# Nanobody variants against co-chaperonin GroES

The target was the co-chaperonin GroES from the Terrabacteria group.

Target sequence: MIRPLEDYVVLSVKKEEKTTVSGIILATEDKDKPAMGKVISIGPKVENIKVNDEVIYQSYAGTKVKLDEVEYLLVQSKNILAIVEK

Starting nanobody, numbered sequentially along the chain: DVQLVESGGGLVQPGGSLRLSCAASGDTRRVVQRGWYRQAPGKQRELVATINRGGTADYADSVKGRFTISRDNAKNTVYLQMNSLRPEDTAVYYCNALSIGEGALYRDYWGQGTLVTVSS

The two are predicted to dock like this:
């Protein structure tokens, strides 16, 4: 397991959806595709984000780290744009 | 692929206890989190408890202090001990495994569910 420091969040990435049917996924054409992920772990300075939240984050942000055959994505909380609510 | 099988559901009186089990089979090398969700009639599926690869557990506020998630690595089985059960705990309980593969892409695996009914 990876324990993030400061305001970092460990994410896993949600597979891209091609169309929005009745979902909450928005297609954005800024310069990158919209990116959604699930929060795996949070750093001690992270606020308002919990483990297992589904989030929208800047797709260009973050660093991938492979450990024990698992790839993790570390992203600073400032690059997490929204929590997907039900 | 990962297969999950729940067991242990049933009818129990308020204040009673029940232990759910979830056995996993298949390729579990990339599974990073196991958990329990529940779905009451007419409601959305909600998270109940999770346990990660390092053994750290997390709980929904509504079950803290009453439910305990645990893991037996030798049996590849996760348990949910439910104490002090209430009628609002009535739901179908689903076990879950979260795997993370190449590209950090996650995949959820689900069991078929086991019914827990808490009633007088």
């Amino acid at each position: 397991m990876i324990r993030p420091l400061e305001d970092y969040v460990v994410l896993s990435v949600k597979k891209e959806e091609k169309t929005t049917v009745s979902g909450i996924i928005l297609a954005t054409e800024d310069k990158d595709k919209p990116a959604m992920g699930k929060v795996i772990s949070i750093g001690p300075k992270v606020e308002n984000i919990k483990v297992n939240d589904e989030v929208i984050y800047q797709s260009y942000a973050g660093t991938k780290v492979k450990l024990d055959e698992v790839e993790y994505l570390l992203v600073q909380s400032k690059n997490i744009l929204a929590i997907v609510e039900k | 692929d990962v297969q999950l099988v729940e067991s242990g559901g049933g009818l129990v009186q308020p204040g009673g206890s029940l232990r759910l089990s979830c056995a996993a089979s298949g390729d579990t090398r990339r599974v990073v989190q196991r958990g329990w969700y529940r779905q009451a009639p007419g409601k959305q599926r909600e998270l109940v408890a999770t346990i990660n690869r390092g053994g750290t557990a997390d709980y929904a506020d509504s079950v803290k202090g009453r439910f305990t998630i645990s893991r037996d690595n030798a049996k590849n089985t996760v348990y949910l001990q439910m104490n002090s059960l209430r009628p609002e705990d009535t739901a179908v309980y689903y076990c879950n495994a979260l795997s993370i593969g190449e590209g950090a892409l996650y995949r959820d695996y689900w069991g078929q569910g086991t019914l827990v009914t808490v009633s007088s």

Nothing was measured in a laboratory: every structure and outcome was a computed prediction.

## The CDR loops and the target's strands

Design 1 made two edits to the starting nanobody, the first template: Val31→Ile in CDR1 and Leu105→Glu in CDR3. Val31 had no stable target contact, while Leu105 lay against target Val13 and Lys15. Predicted affinity fell sharply. Ile31 likewise made no lasting contact, Glu105 kept only Lys15, and binder Ile100 lost target Tyr72. Reduced nonpolar contact may have contributed, but the edits were not separated.

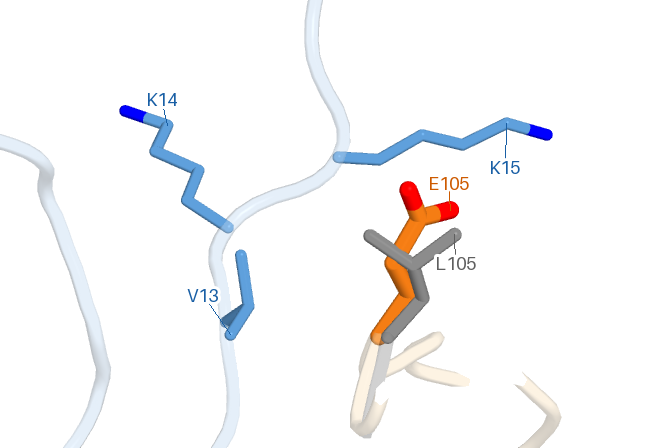
Leu105→Glu beside target Val13, Lys14 and Lys15, with the old side chain gray, the new one orange and target residues blue. Dashes in these pictures mark polar contacts in a single prediction; the description keeps to bonds found in a majority of the models.

Design 2 introduced Gly54→Asp in CDR2, where glycine only grazed target Met1. It was predicted to bind better and became the template. Asp54 rested against Met1, and hydrogen bonds appeared from binder Gln33 and Tyr37 to target Lys38 and from binder Thr50 to target Asn52. Binder Arg53 left Met1, and binder Asp108 lost its salt bridge to Lys38. The benefit may have come from this wider rearrangement.

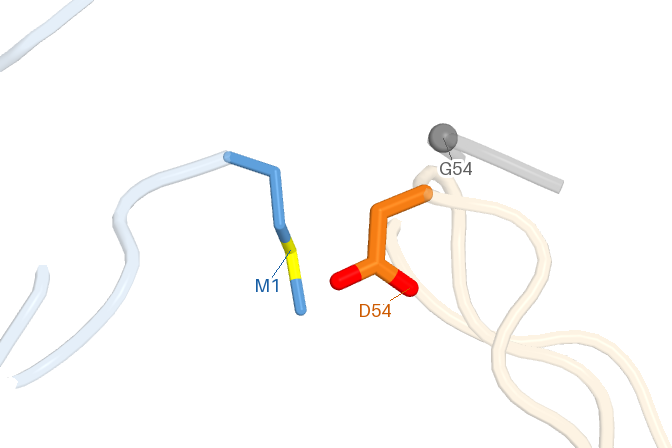
Gly54→Asp beside target Met1.

Design 3 carried Tyr106→Gln in CDR3. The tyrosine had touched target Ser12, Val13, Lys14 and Lys38, with a backbone hydrogen bond to Val13. The modelled complex seemed more tightly bound, and the edit was kept. Gln106 preserved the backbone bond and added a hydrogen bond to Ser12, while binder Leu98 reached target Ile40. Although some contacts were lost, a slimmer polar side chain apparently suited this strand better than an aromatic ring.

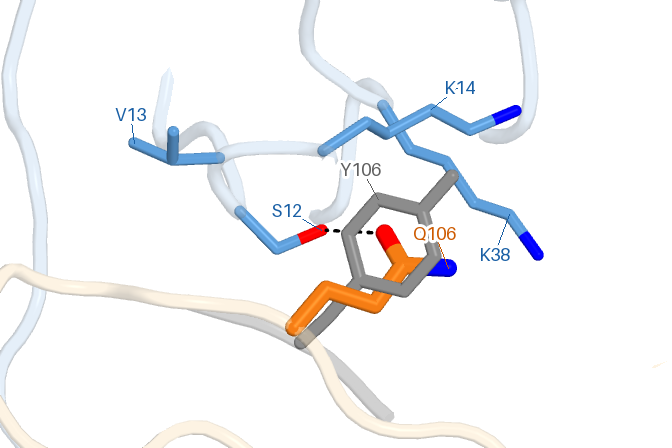
Tyr106→Gln with target Ser12, Val13, Lys14 and Lys38.

Design 4 combined Asn52→Ile in CDR2 with Ile100→Leu in CDR3. Binder Asn52 had touched target Met1 and hydrogen-bonded to the backbone of target Ile40; Ile100 had met target Ser12 and Val70. Predicted affinity rose, and both edits entered the template. Ile52 kept Met1 without the hydrogen bond, Leu100 additionally reached target Tyr72, and binder Asp58 and Ala104 gained target Val51 and Tyr72, respectively. Better nonpolar fit was plausible, though neither edit could be credited alone.

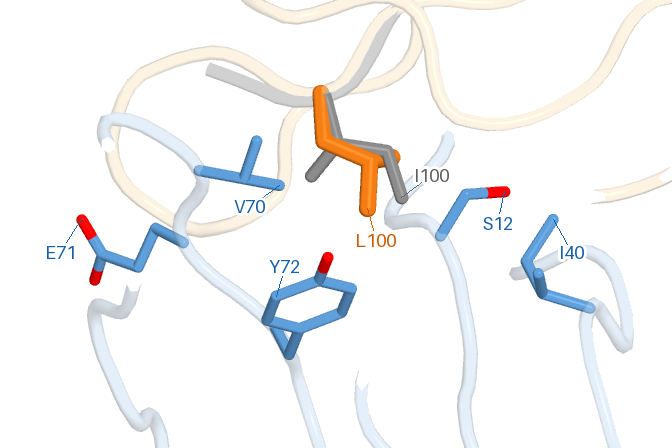
Ile100→Leu with target Ser12, Ile40, Val70 and Tyr72.

Design 5 paired Gly103→Asp with Gln106→Tyr in CDR3. The backbone of Gly103 had hydrogen-bonded to target Glu71, and Gln106 had bonded to target Ser12 and Val13. The variant was predicted to be a far worse binder than the template. All three bonds disappeared: Asp103 only brushed target Lys15, and Tyr106 lay against target Val13, Lys14 and Lys38 while bonding to target Glu54. The loop had probably slipped from its anchoring points.

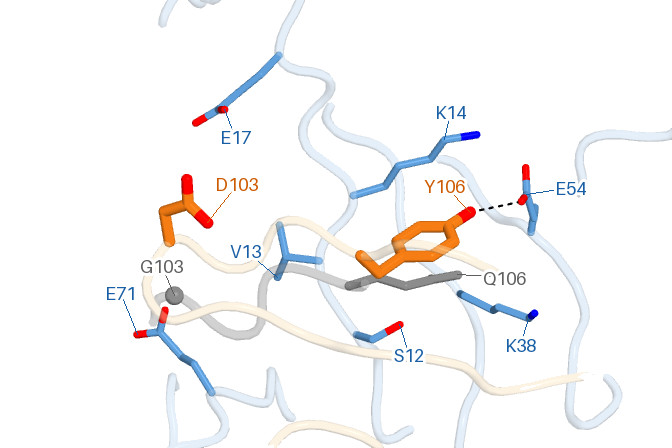
Gln106→Tyr and Gly103→Asp with target Ser12, Val13, Lys14, Lys38, Glu54 and Glu71.

## The surface around target Tyr72, Lys38 and Asn52

Design 6 tested Leu100→Ala, at a residue seated against target Ser12, Val70 and Tyr72. The modelled complex seemed much more loosely bound. The nanobody could not be placed reliably, so new contacts were unknown. Alanine's methyl group was presumably too small to cover this largely hydrophobic patch.

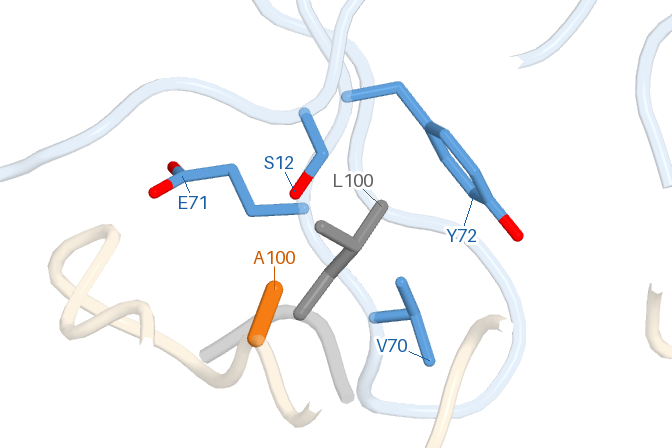
Leu100→Ala with target Ser12, Val70, Glu71 and Tyr72.

Design 7 introduced Gln33→Val in CDR1, where glutamine hydrogen-bonded to target Lys38 and Asn52. Predicted affinity dropped steeply, and no dependable binding arrangement emerged. Valine's short, nonpolar side chain could form neither bond, which likely explained the loss.

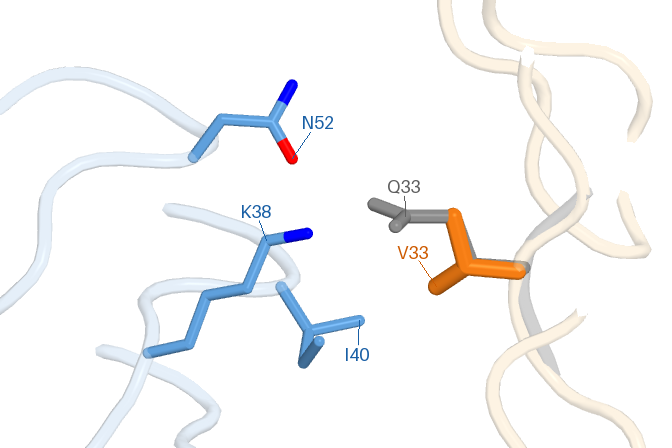
Gln33→Val laid onto the template's pose, with target Lys38, Ile40 and Asn52.

Design 8 combined Leu98→Tyr and Leu105→Arg in CDR3. Leu98 had touched target Lys38 and Ile40, and Leu105 target Lys15. The variant was expected to bind far worse than the template. Tyr98 kept both contacts and bonded to target Ser12, but Arg105 merely skimmed target Val13. Binder Tyr37 lost its bond to Lys38, and Leu100 lost target Tyr72. Crowding at 98 or charge at 105 could have been responsible.

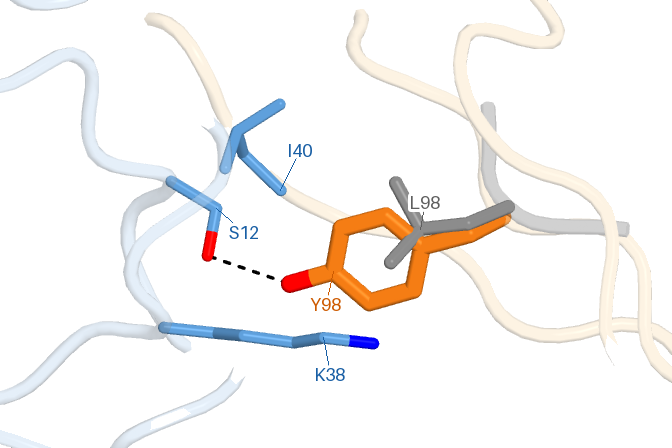
Leu98→Tyr with target Ser12, Lys38 and Ile40.

Design 9 carried Asp58→Lys in CDR2. The aspartate had touched target Val51 and hydrogen-bonded to target Asn52. The computed complex appeared far looser, with the nanobody's position uncertain. Lysine probably could not replace a short hydrogen-bond acceptor, and its positive charge may have been unfavorable near target Lys50.

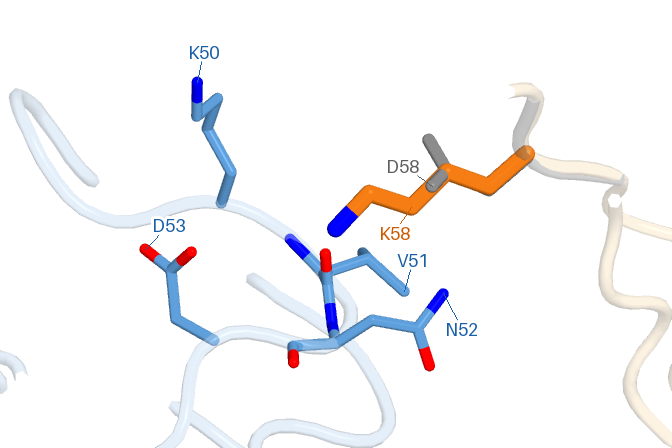
Asp58→Lys laid onto the template's pose, with target Lys50, Val51, Asn52 and Asp53.

Design 10 restored two starting residues through Leu100→Ile and Gln106→Tyr. Leu100 had contacted target Ser12, Val70 and Tyr72, and Gln106 had bonded to target Ser12 and Val13. Predicted affinity fell. Ile100 traded Tyr72 for target Ile40, and Tyr106 kept the Val13 backbone bond but not the Ser12 bond. Binder Gln33 and Asp58 each lost a hydrogen bond. The result agreed with the preference for Gln106 in design 3, without isolating position 100.

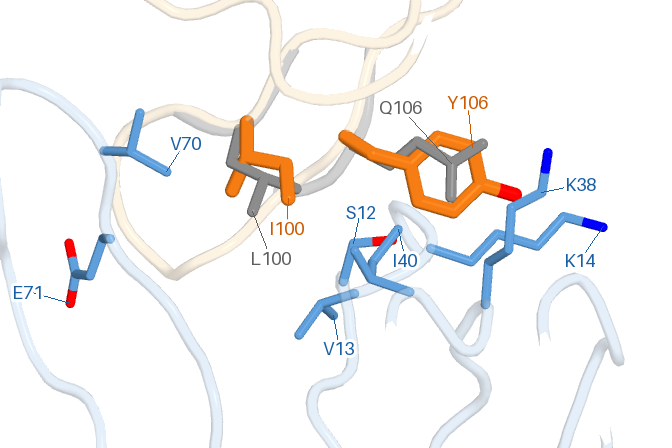
Gln106→Tyr and Leu100→Ile with target Ser12, Val13, Lys14, Lys38, Ile40 and Val70.

Design 11 tested Thr50→Pro in CDR2, where threonine hydrogen-bonded to target Asn52. The variant was modelled as a much poorer binder than the template. Pro50 touched target Val51 instead, binder Val32 moved from target Val70 to Met1 and Ile40, and binder Gln33 lost target Lys38. Binder Tyr37 picked up a bond to target Asn52, but proline's missing hydroxyl and constrained backbone had probably disturbed the surrounding fit.

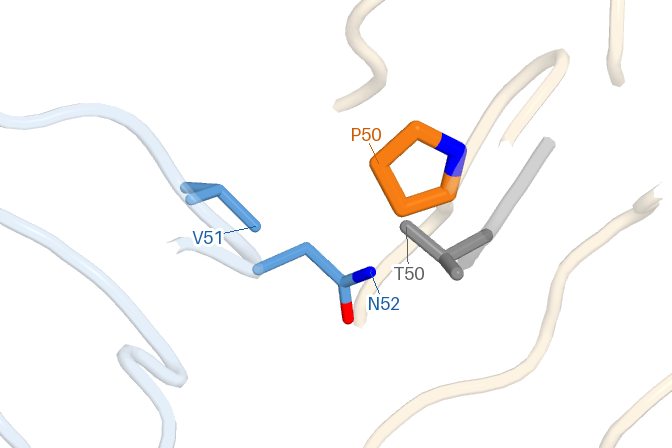
Thr50→Pro with target Val51 and Asn52.

Design 12 paired Gln33→Glu in CDR1 with Arg53→Phe in CDR2. Gln33 had bonded to target Lys38 and Asn52, and Arg53 had rested on target Met1. The predicted complex seemed much more loosely bound, and no trustworthy placement was found. Glutamate could in principle pair with Lys38, but it lacks glutamine's hydrogen-bond donor. That loss may have mattered, as might the aromatic ring at 53.

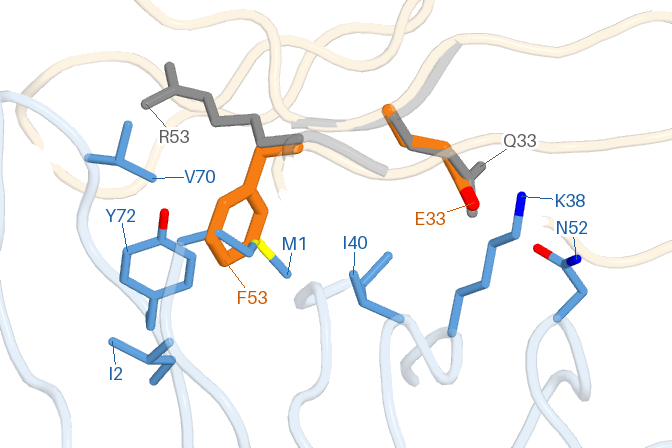
Arg53→Phe and Gln33→Glu laid onto the template's pose, with target Met1, Lys38, Ile40 and Asn52.

## The stretch from target Lys64 to Tyr72

Design 13 introduced Gly103→Asn, at the CDR3 residue whose backbone bonded to target Glu71. Predicted affinity stayed about level, so the template was retained. Asn103 kept that bond and added one to target Lys64, while binder Val32 lost target Val70. The new bond may have been worth little in competition with water.

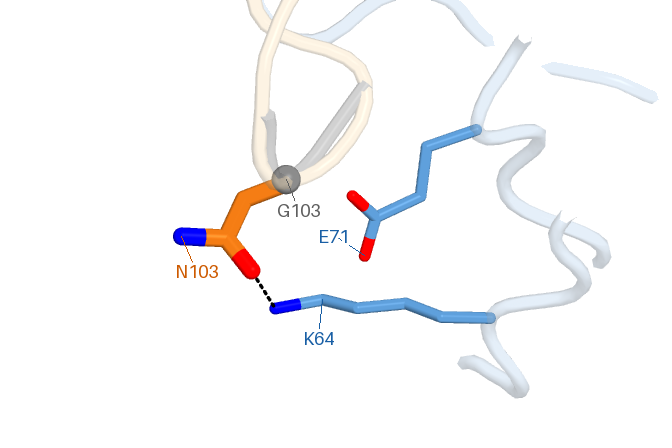
Gly103→Asn with target Lys64 and Glu71.

Design 14 tested Gly103→Asp alone, at the same contact with target Glu71. It was predicted to bind about as well as the template and was not adopted. Asp103 kept the backbone bond and formed a salt bridge with target Lys64, possibly offset by repulsion from Glu71. The large predicted loss in design 5 therefore pointed to Tyr106, alone or together with Asp103.

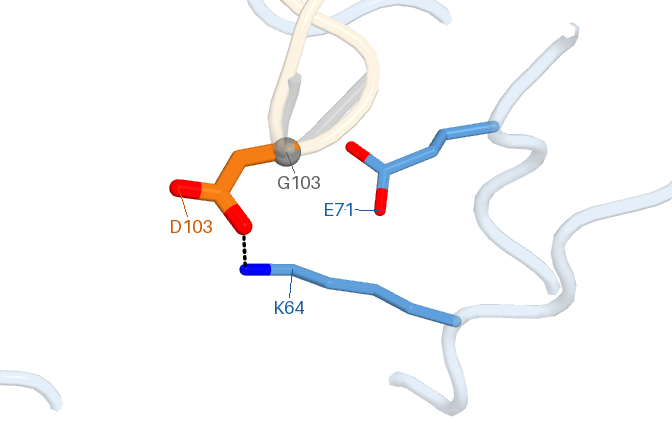
Gly103→Asp with target Lys64 and Glu71.

Design 15 carried Val32→Ile in CDR1, where valine lay against target Val70 and Tyr72. The modelled complex seemed about as tightly bound, and the template stood. Ile32 kept both contacts and reached target Ile40. The patch apparently had room for an extra carbon but gained little from it.

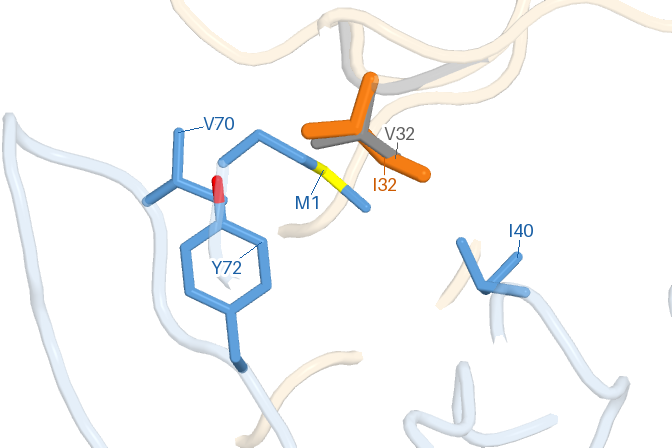
Val32→Ile with target Met1, Ile40, Val70 and Tyr72.

Design 16 made the edit Gly103→His, again at the backbone contact with target Glu71. Predicted affinity was essentially unchanged, and glycine stayed. His103 preserved the bond and hydrogen-bonded to target Lys64. With three different side chains tolerated singly, the backbone seemed to be what counted here.

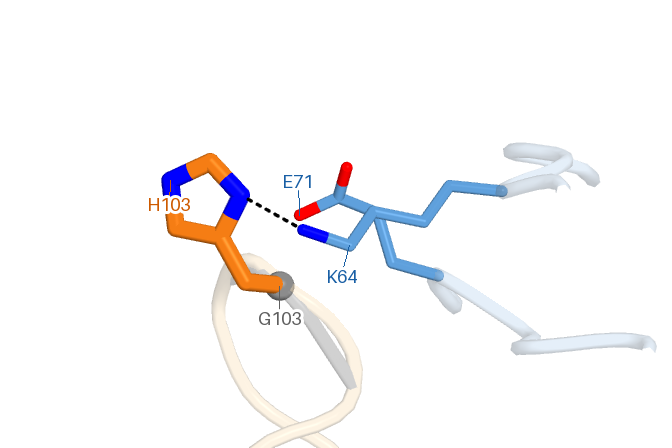
Gly103→His with target Lys64 and Glu71.

Design 17 introduced Arg29→Lys in CDR1, where arginine made only glancing contact with target Asp68, Glu69 and Val70. The variant was expected to bind about as well as the template and was not kept. Lys29 lay against Glu69. Either positive side chain probably suited this acidic loop.

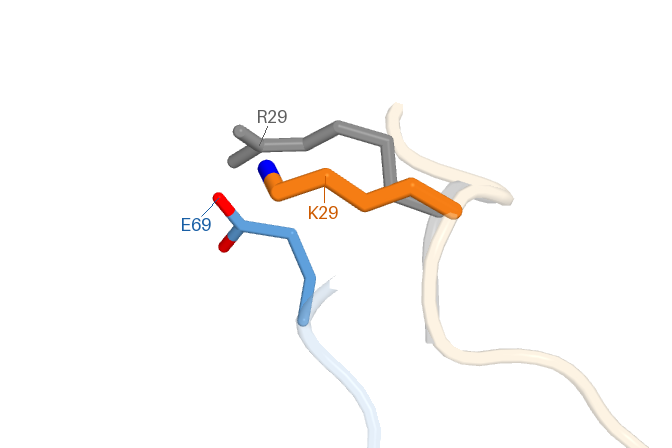
Arg29→Lys beside target Glu69.

Design 18 tested Glu102→Arg in CDR3, where glutamate scarcely reached target Glu71. The computed complex seemed about as tight, leaving the template unchanged. Arg102 also only grazed Glu71, so the contact was probably too slight for the charge reversal to matter.

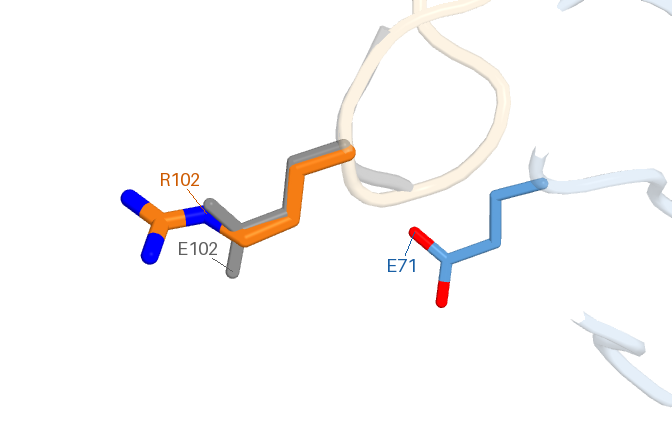
Glu102→Arg beside target Glu71.

## The whole interface

Design 4 was the best overall, carrying Asn52→Ile, Gly54→Asp, Ile100→Leu and Tyr106→Gln. It was predicted to bind far better than the starting nanobody, with a confidently modelled interface.

Final sequence: DVQLVESGGGLVQPGGSLRLSCAASGDTRRVVQRGWYRQAPGKQRELVATIIRDGTADYADSVKGRFTISRDNAKNTVYLQMNSLRPEDTAVYYCNALSLGEGALQRDYWGQGTLVTVSS

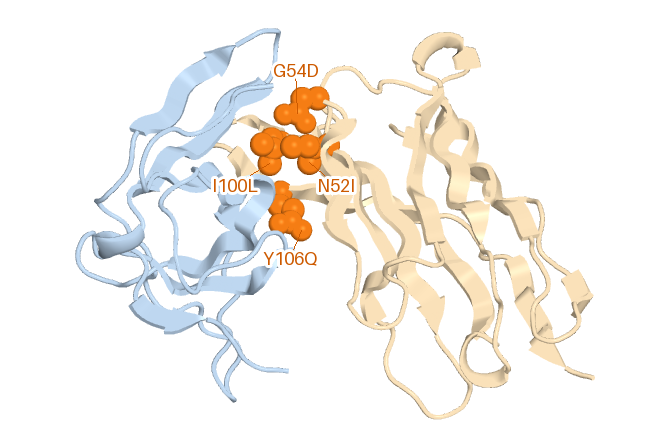
The final complex, with the target pale blue, the binder pale orange and side chains that differ from the start as orange spheres.

The predictions favored aliphatic side chains over target Ile40, Val70 and Tyr72: leucine at binder position 100, valine or isoleucine at 32, and leucine retained at 98. They also favored a polar network, with binder Gln33 and Tyr37 bonding to target Lys38, and binder Gln33, Thr50 and Asp58 bonding to target Asn52.

In CDR3, the preferred arrangement had Gln106 bonded to target Ser12, with backbone bonds from positions 104 and 106 to target Val13 and from 103 to target Glu71. Near target Met1, Asp54 was favored over glycine, perhaps indirectly, since its own contact did not persist. Ile52 was supported only as part of a pair. The single edits tried at 29, 102 and 103 made little difference.

The predictions argued against alanine at 100, valine at 33, proline at 50, lysine at 58 and tyrosine at 106. Charged residues at 105, Ile31, Glu33, Phe53 and Tyr98 were disfavored less certainly, having appeared only in paired edits. Overall, the models favored covering the hydrophobic patch and preserving the hydrogen-bond network over adding contacts at the edges.